Scientist: The target is a DUF2750 domain-containing protein: MSYPLDDAERARVLALSADDQYQDFLDRAAADGQVWTLKGPGGFVAYSGDDGEPCFPFWPHPDYARALATEDWSDCRPEPLSLDLFVQRWLPGMRRDGRKVAVFPTPAGMGLVVEPGELLEDLATLRDGG

The starting minibinder is: MKIIKKYIVVPKFLIDDLVEIAEKLLEAHEEGSPEAEKYKEELKEDVEEKGLIPEDRIKDFKLLLANTPESYKLLIKIFKEMSKKSEN

A model of the two together, with the target as the first chain:
């Protein structure tokens, strides 16, 4: 179960800059205690952009992730990860694998692409200094 | 930056963690250590509750947690093969 997200709020957030969407992601992940990715029948959805570097995508709400599960990807679905699982297993593991984080992708692009360690620091700072 | 490539993958770090746990389970089981139950439960949690592997493989992994060294060796082999496939 996730925080309420109506059509007006979704439209407002989708019109934000990538930097502001990143901040929304941090705020919502810390408050909601979870993040969302996309899972298909045989694994998890991965993206890469112009630099060729592999990323896993994450969203603060399943409705944002679902918007990218269309056409050939319609058998993928939003998959929740608890914030503990995300920070304790996923981000450290992605760092070991050389995978970046695509924060809040939209149909327009990958969102902010960051190192897992940077995201770990930003989440830790938000929880400490809030 | 535009999304140029999309694909589905089982993350290598998840598979490598499963290999490590399964290897510890086998070792503890062969030694008769009470730690074997800890590792078995950890592996079950990763497979069944945390959604760390493909859904269509969950039943197979549950069957292979059969309290025998042979079943654990087969799990390790399967996980290692998966890890090789996930090296991109």
């Amino acid at each position: 179960m996730s925080y309420p997200l109506d059509d007006a709020e979704r439209a407002r957030v989708l019109a934000l800059s990538a930097d502001d969407q990143y901040q929304d992601f941090l705020d919502r992940a810390a408050a909601d205690g979870q993040v969302w990715t996309l899972k298909g029948p045989g694994g998890f959805v991965a993206y890469s952009g112009d630099d060729g570097e592999p990323c896993f995508p994450f969203w603060p709400h399943p409705d944002y992730a679902r918007a990218l599960a269309t056409e050939d990807w319609s058998d993928c679905r939003p998959e929740p990860l608890s914030l503990d699982l995300f920070v304790q297993r996923w981000l450290p593991g992605m760092r070991r694998d050389g995978r970046k984080v695509a924060v809040f992708p939209t149909p327009a692009g990958m969102g902010l692409v960051v190192e897992p360690g940077e995201l770990l620091e930003d989440l830790a700072t938000l929880r400490d200094g809030g | 930056m535009k999304i140029i490539k999309k694909y589905i993958v089982v993350p290598k770090f998840l598979i490598d963690d499963l290999v490590e746990i399964a290897e510890k389970l086998l070792e503890a089981h062969e030694e008769g250590s009470p730690e074997a139950e800890k590792y078995k439960e950890e592996l079950k949690e990763d497979v069944e509750e945390k959604g760390l592997i493909p859904e269509d493989r969950i039943k197979d992994f549950k069957l292979l947690l059969a309290n025998t060294p042979e079943s654990y060796k087969l799990l390790i082999k399967i996980f290692k093969e998966m890890s090789k496939k996930s090296e991109n």

All structures and binding outcomes discussed here are computed predictions, not measurements.

What does the first trial, K6R in the binder's strand, do?

Colleague: Predicted binding is about the same. Arginine lies against the target's Y47 and W73 just as lysine does, so one long, positive side chain seems to stand in for the other here. The starting design remains the current lead.

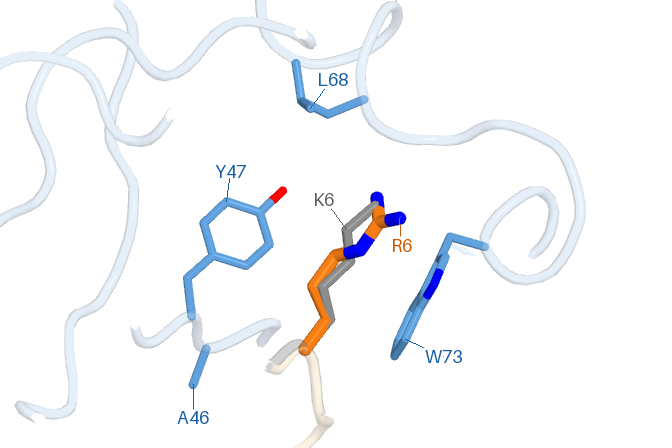
K6R near target Y47 and W73, with the old side chain in gray, the new one in orange and target residues in blue. The close-ups each come from a single predicted structure, whose polar contacts are dashed; the text goes by what most predictions agree on, which may be fewer bonds.

Scientist: What about K6W and I8Q in the strand, with P11Y just past it?

Colleague: They are predicted to impair binding greatly and are dropped. Tryptophan adds a contact with target V45, while glutamine gives up target W73 and hydrogen-bonds to the G42 backbone. Tyrosine keeps proline's partners, but binder Y7 loses its hydrogen bond to target R99. Added bulk or polarity may unsettle the strand, though no single edit can be blamed.

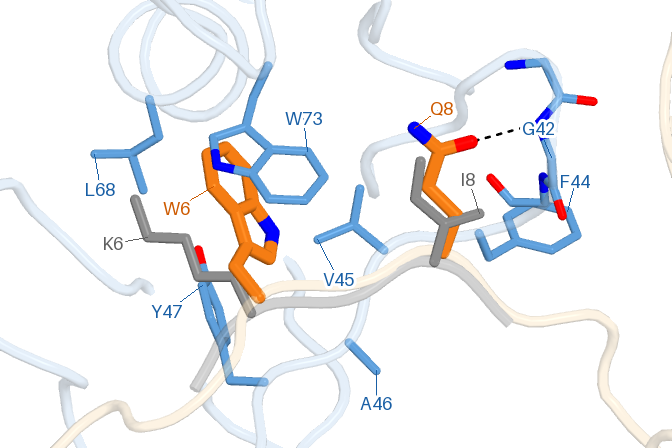
I8Q and K6W beside target G42, V45, Y47 and W73.

Scientist: And I8V alone?

Colleague: Binding is expected to be essentially unchanged, so isoleucine stays. Valine still meets target G43 and W73, and trades G40 for G42. A smaller branched, nonpolar side chain apparently serves this glycine-rich surface about as well.

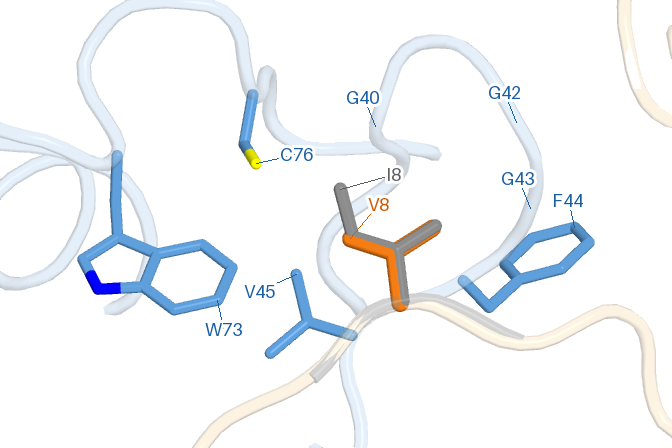
I8V among target G40, G42, G43 and W73.

Scientist: How do F13Y in the first helix, K50R in the second and G51N in the following loop fare?

Colleague: That design is predicted to bind worse and is set aside. Asparagine gains a backbone hydrogen bond to target K39, and arginine, like lysine, sits near the positive target R89. Tyrosine keeps target W90, G93 and D97 but loses M94. Its hydroxyl may suit that largely nonpolar patch poorly, although this trial doesn't isolate it.

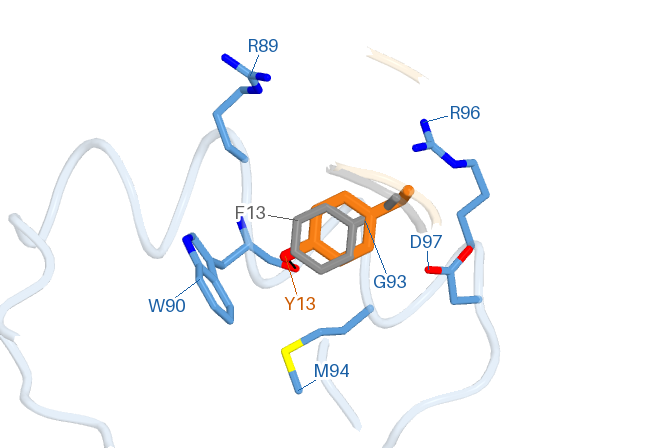
F13Y against target W90, G93, M94 and D97.

Scientist: Next come I3E and I4G in the N-terminal loop, plus K59E in the third helix.

Colleague: Together they are predicted to improve binding, and all three enter the current lead. Binder E3 still touches target Y47 and M110, while glycine gives up isoleucine's backbone hydrogen bond with target S48. Binder M1 shifts toward target E53 and V113, and binder Y7 gains Y47. Position 59 has no lasting contact either way. A more flexible loop may settle more comfortably, but the contacts don't clearly explain the gain.

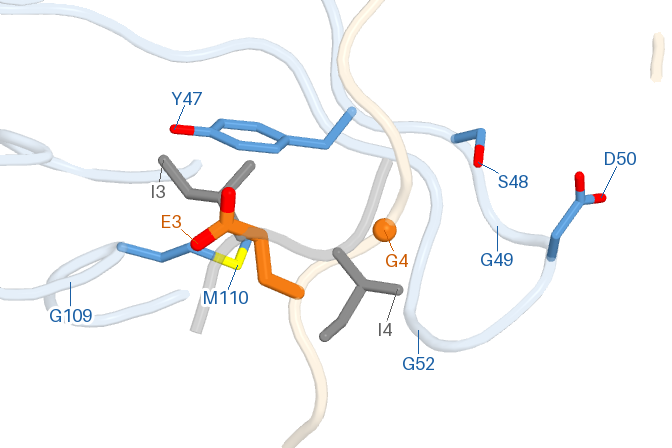
I3E and I4G near target Y47, S48 and M110.

Scientist: What happens with D17N, in the first helix?

Colleague: It is predicted to diminish binding, so aspartate stays. Binder D17 forms a salt bridge with target R89, which asparagine only grazes. Since the two side chains are similar in size, the lost charge is the likely cause, though N-terminal contacts also shift.

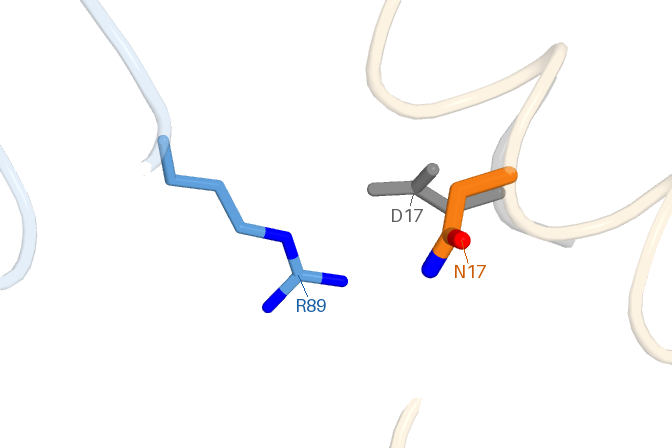
D17N beside target R89.

Scientist: Suppose K6R comes with its strand neighbor Y7F and with V47F in the second helix?

Colleague: The result is expected to be a weaker binder and isn't kept. Arginine gains a hydrogen bond to the target's L68 backbone, but position 7 loses its hydrogen bonds to target R99 and W73. Position 47 stays off the interface. The missing tyrosine hydroxyl is a plausible cause, as is crowding within the binder from F47.

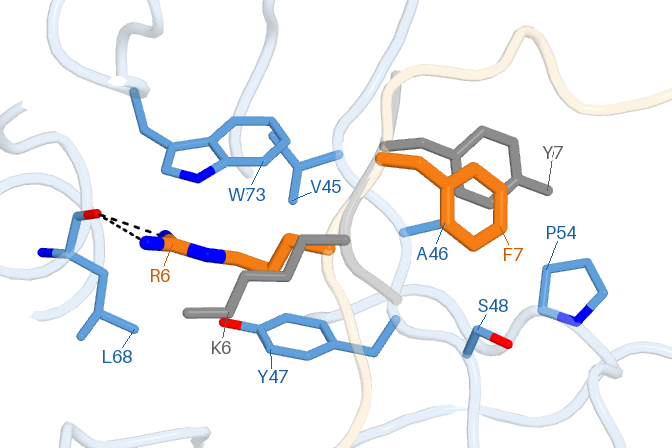
Y7F and K6R with target A46, Y47, P54, L68 and W73.

Scientist: What of Y7R and K50R, with K12A in the first helix?

Colleague: This set is predicted to bind worse, leaving the current lead in place. Binder R7 keeps the backbone pairing with target A46, but loses the ring's contacts along A46 to S48 and brings a positive charge near target R99. Positions 12 and 50 make backbone hydrogen bonds to target D97 and K39, respectively. Lost ring contacts and repulsion at position 7 may account for the result.

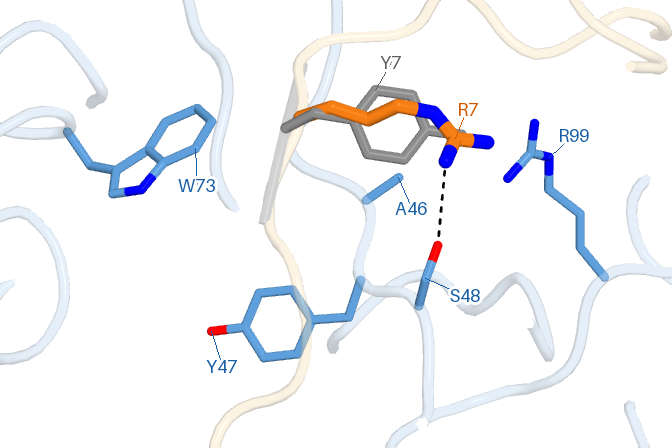
Y7R near target A46, S48 and R99.

Scientist: How about V9T in the strand, with the loop edits V10I and L52F?

Colleague: These are predicted to boost binding, and all are carried forward. Threonine, branched like valine, preserves the backbone pairing with target F44 and the contact with F56. Isoleucine rests on target G43, which valine only brushes, and phenylalanine reaches target R89 where leucine has no stable partner. The two larger side chains may fill out the interface, but their contributions can't be separated.

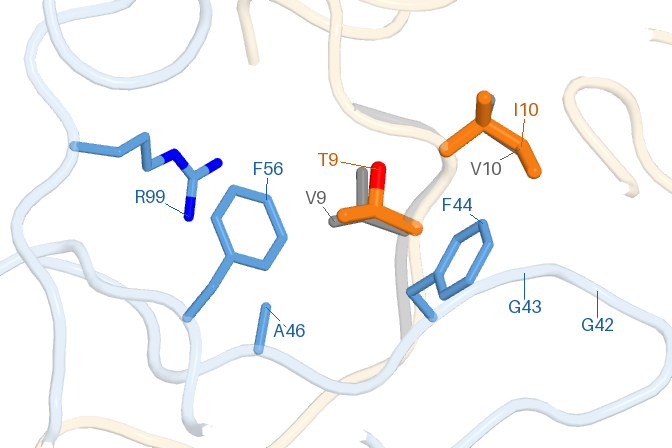
V9T and V10I alongside target G43, F44 and F56.

Scientist: Then M1S at the N-terminus, with D46S and K50L in the second helix?

Colleague: They are predicted to impair binding and are discarded. Serine at position 1 loses target E53 and V113, and the salt bridge that binder D46 now makes with target R89 disappears. Binder E55 also lets go of target P41. Leucine removes a positive charge near R89 and makes a backbone hydrogen bond to target K39, apparently too little to compensate.

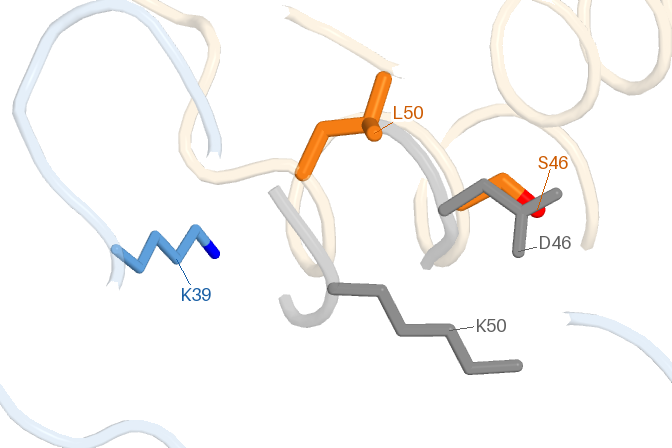
K50L and D46S with target K39, the old binder laid onto the new pose.

Scientist: What do I10L and P11D, between the strand and first helix, do alongside K50R?

Colleague: That variant is expected to be a far weaker binder, so it goes no further. Aspartate forms a salt bridge with target R99, but loses proline's contact with W90 and sits near the negative D97. Leucine adds target F44, and position 50 stays near R89. Placing a charge against an aromatic surface, and losing proline's rigidity, may be the main cost.

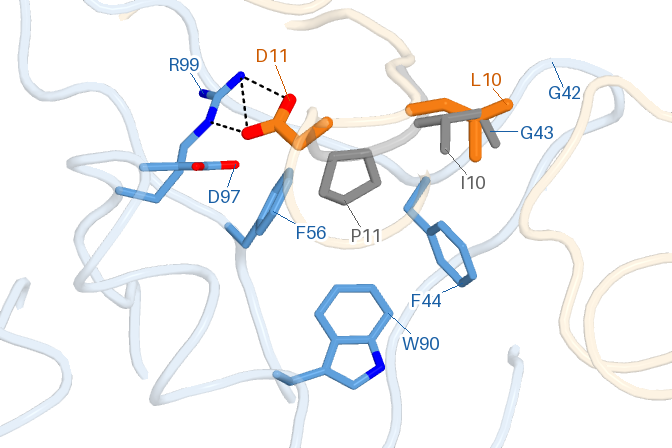
P11D and I10L among target F44, F56, W90, D97 and R99.

Scientist: And D46S and K50L combined with F52L?

Colleague: The combination is predicted to diminish binding and isn't adopted. Binder positions 46 and 52 both lose target R89, leucine 50 hardly reaches the target, and binder E55 again parts from target P41. Both trials containing D46S and K50L fall behind, which casts suspicion on the pair without singling out either.

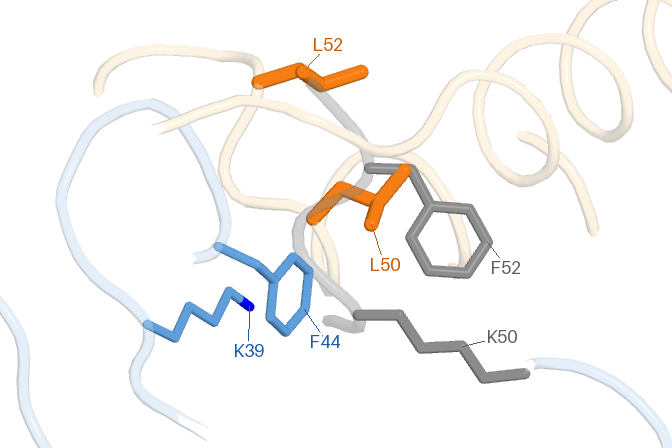
K50L and F52L near target K39 and F44, with the old binder overlaid on the new pose.

Scientist: What is the outcome for M1V, K12I and F13L?

Colleague: The design is predicted to bind far worse and is dropped. Its placement on the target is too uncertain for new contacts to be read. In the current lead, binder F13 nestles among target W90, G93, M94 and D97, so losing that ring might remove an anchor, but the other edits could matter too.

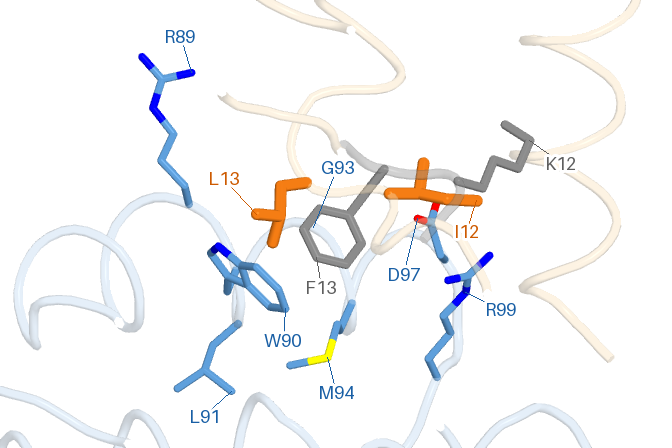
F13L and K12I with target W90, G93, M94 and D97.

Scientist: How does the trial of G4I, I8R and K50F turn out?

Colleague: It is predicted to impair binding severely, so the current lead stands. Arginine gains a salt bridge with target D75 and hydrogen bonds to the P41 and D72 backbones, and phenylalanine meets target F44 and L85. Binder I4 takes over target Y47 and M110 from binder E3. These contacts don't explain so large a drop, a reminder that new interactions needn't add up to a better design.

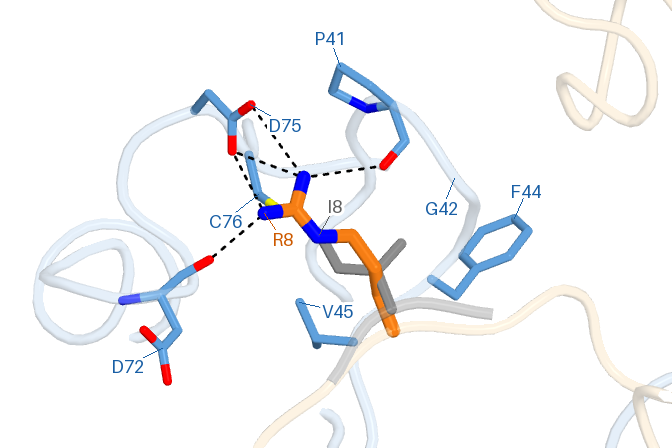
I8R near target P41, D72, D75 and C76.

Scientist: What about Y7F with the loop edits G51Y and F52D?

Colleague: A much weaker binder is expected, and none of them is kept. Binder Y51 hydrogen-bonds to target R89, while D52 swaps the ring's contact with R89 for a salt bridge with target K39. Position 7 again loses its hydrogen bonds to target R99 and W73. Every replacement of Y7 so far accompanies a predicted loss, suggesting tyrosine matters, though other edits are always present.

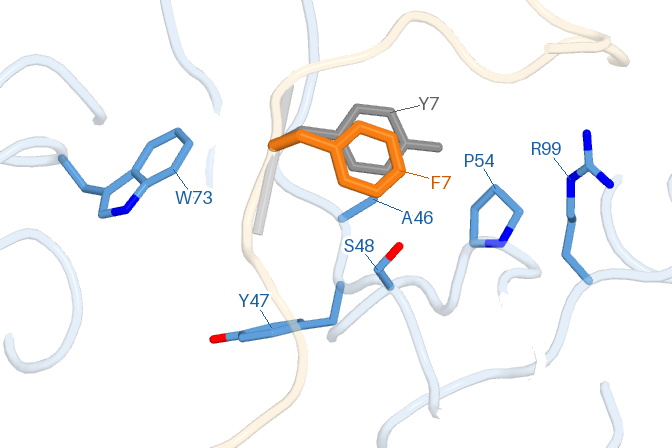
Y7F beside target A46, P54, W73 and R99.

Scientist: And P54N alone, in the loop before the third helix?

Colleague: That edit is predicted to diminish binding sharply, so proline stays. Proline only skims target P41 and G42, and asparagine makes no lasting contact. However, neighboring binder E55 loses its backbone hydrogen bond and contact with P41. Proline probably holds the loop in a shape that presents E55 to the target.

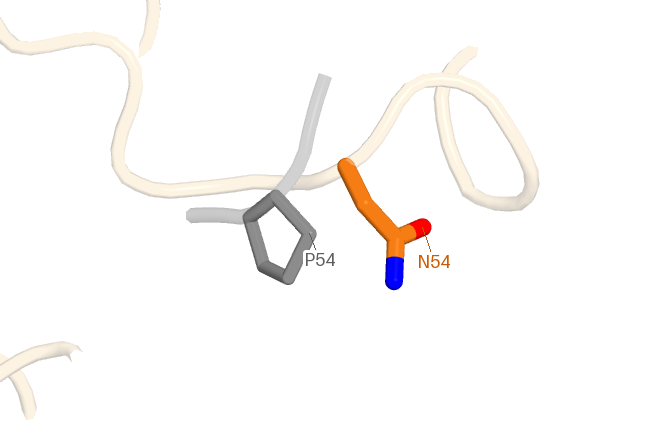
P54N with the old binder laid onto the new pose and no target residue close enough to draw.

Scientist: What does K6R do by itself in the current lead?

Colleague: Here it is predicted to improve binding, and it is kept. Arginine retains target Y47 and W73 and adds hydrogen bonds to T70 and the L68 backbone, which suits its broad, donor-rich tip. Binder F13 also gains target R89, and binder F52 gains L85. The same edit is neutral in the starting design, so its value seems to depend on the surrounding sequence.

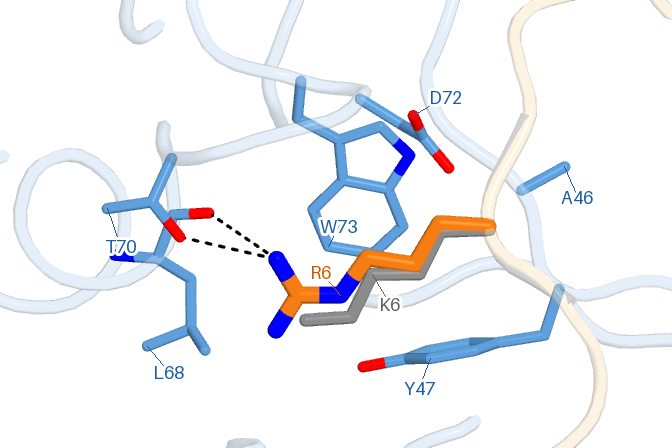
K6R among target Y47, L68, T70 and W73.

Scientist: And R6K together with K2E and A66E, both in loops?

Colleague: That design is predicted to bind much worse and is set aside. Lysine loses the hydrogen bonds to target L68 and T70. Binder I10 also loses target G43 and F44, and binder D46 its salt bridge with R89. Position 2 stays marginal and position 66 makes no steady contact. The reversal probably contributes, while the glutamates may act indirectly.

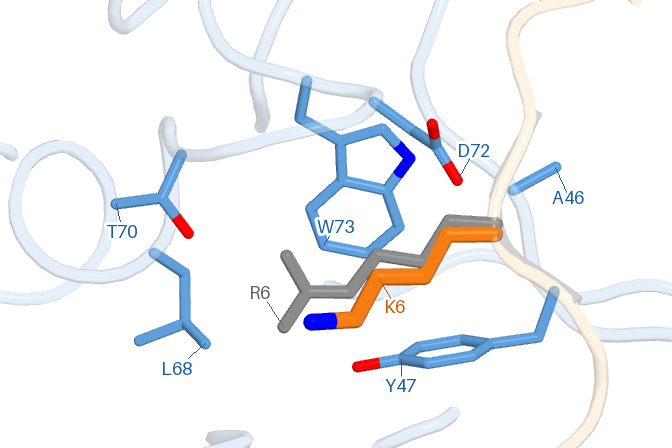
R6K near target Y47, L68, T70 and W73.

Scientist: Which design comes out best overall?

Colleague: The one carrying I3E, I4G, K6R, V9T, V10I, L52F and K59E. It is predicted to bind far better than the start, with a confidently modeled interface.

Its sequence is: MKEGKRYITIPKFLIDDLVEIAEKLLEAHEEGSPEAEKYKEELKEDVEEKGFIPEDRIEDFKLLLANTPESYKLLIKIFKEMSKKSEN

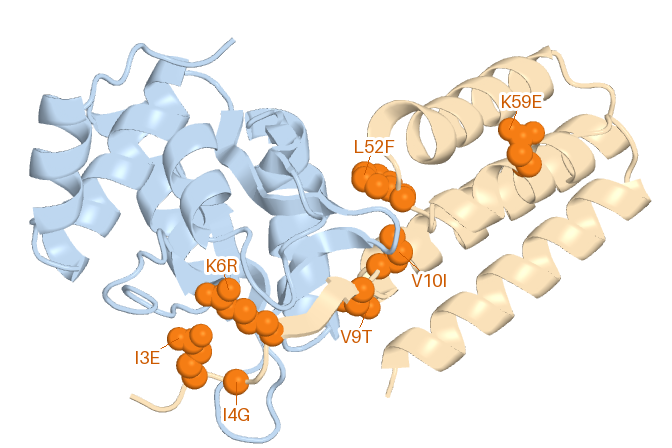
The whole final complex, with the target pale blue, the binder pale orange and side chains that differ from the start as orange spheres.

Scientist: So what does this target want from a binder?

Colleague: The predictions favor an extended segment whose backbone, at binder positions 5, 7 and 9, pairs with target S48, A46 and F44. Along it, they favor arginine at 6 to reach target L68 and T70, tyrosine at 7 to bond with target R99, and branched side chains at 8 to 10, with isoleucine or valine serving at 8. Binder P11 and F13 cover the nonpolar patch of target F56, W90 and M94. Acidic binder residues at 17 and 46 pair with target R89, binder F52 lies against target F44 and L85, and binder P54 appears to position E55 on target P41.

The clearest things to avoid are neutralizing D17 and replacing P54 with asparagine, since single edits show both. Combined edits also argue, less firmly, against replacing binder Y7, P11, F13 or F52, or putting a long polar side chain at 8, even when the change offers a new hydrogen bond or salt bridge.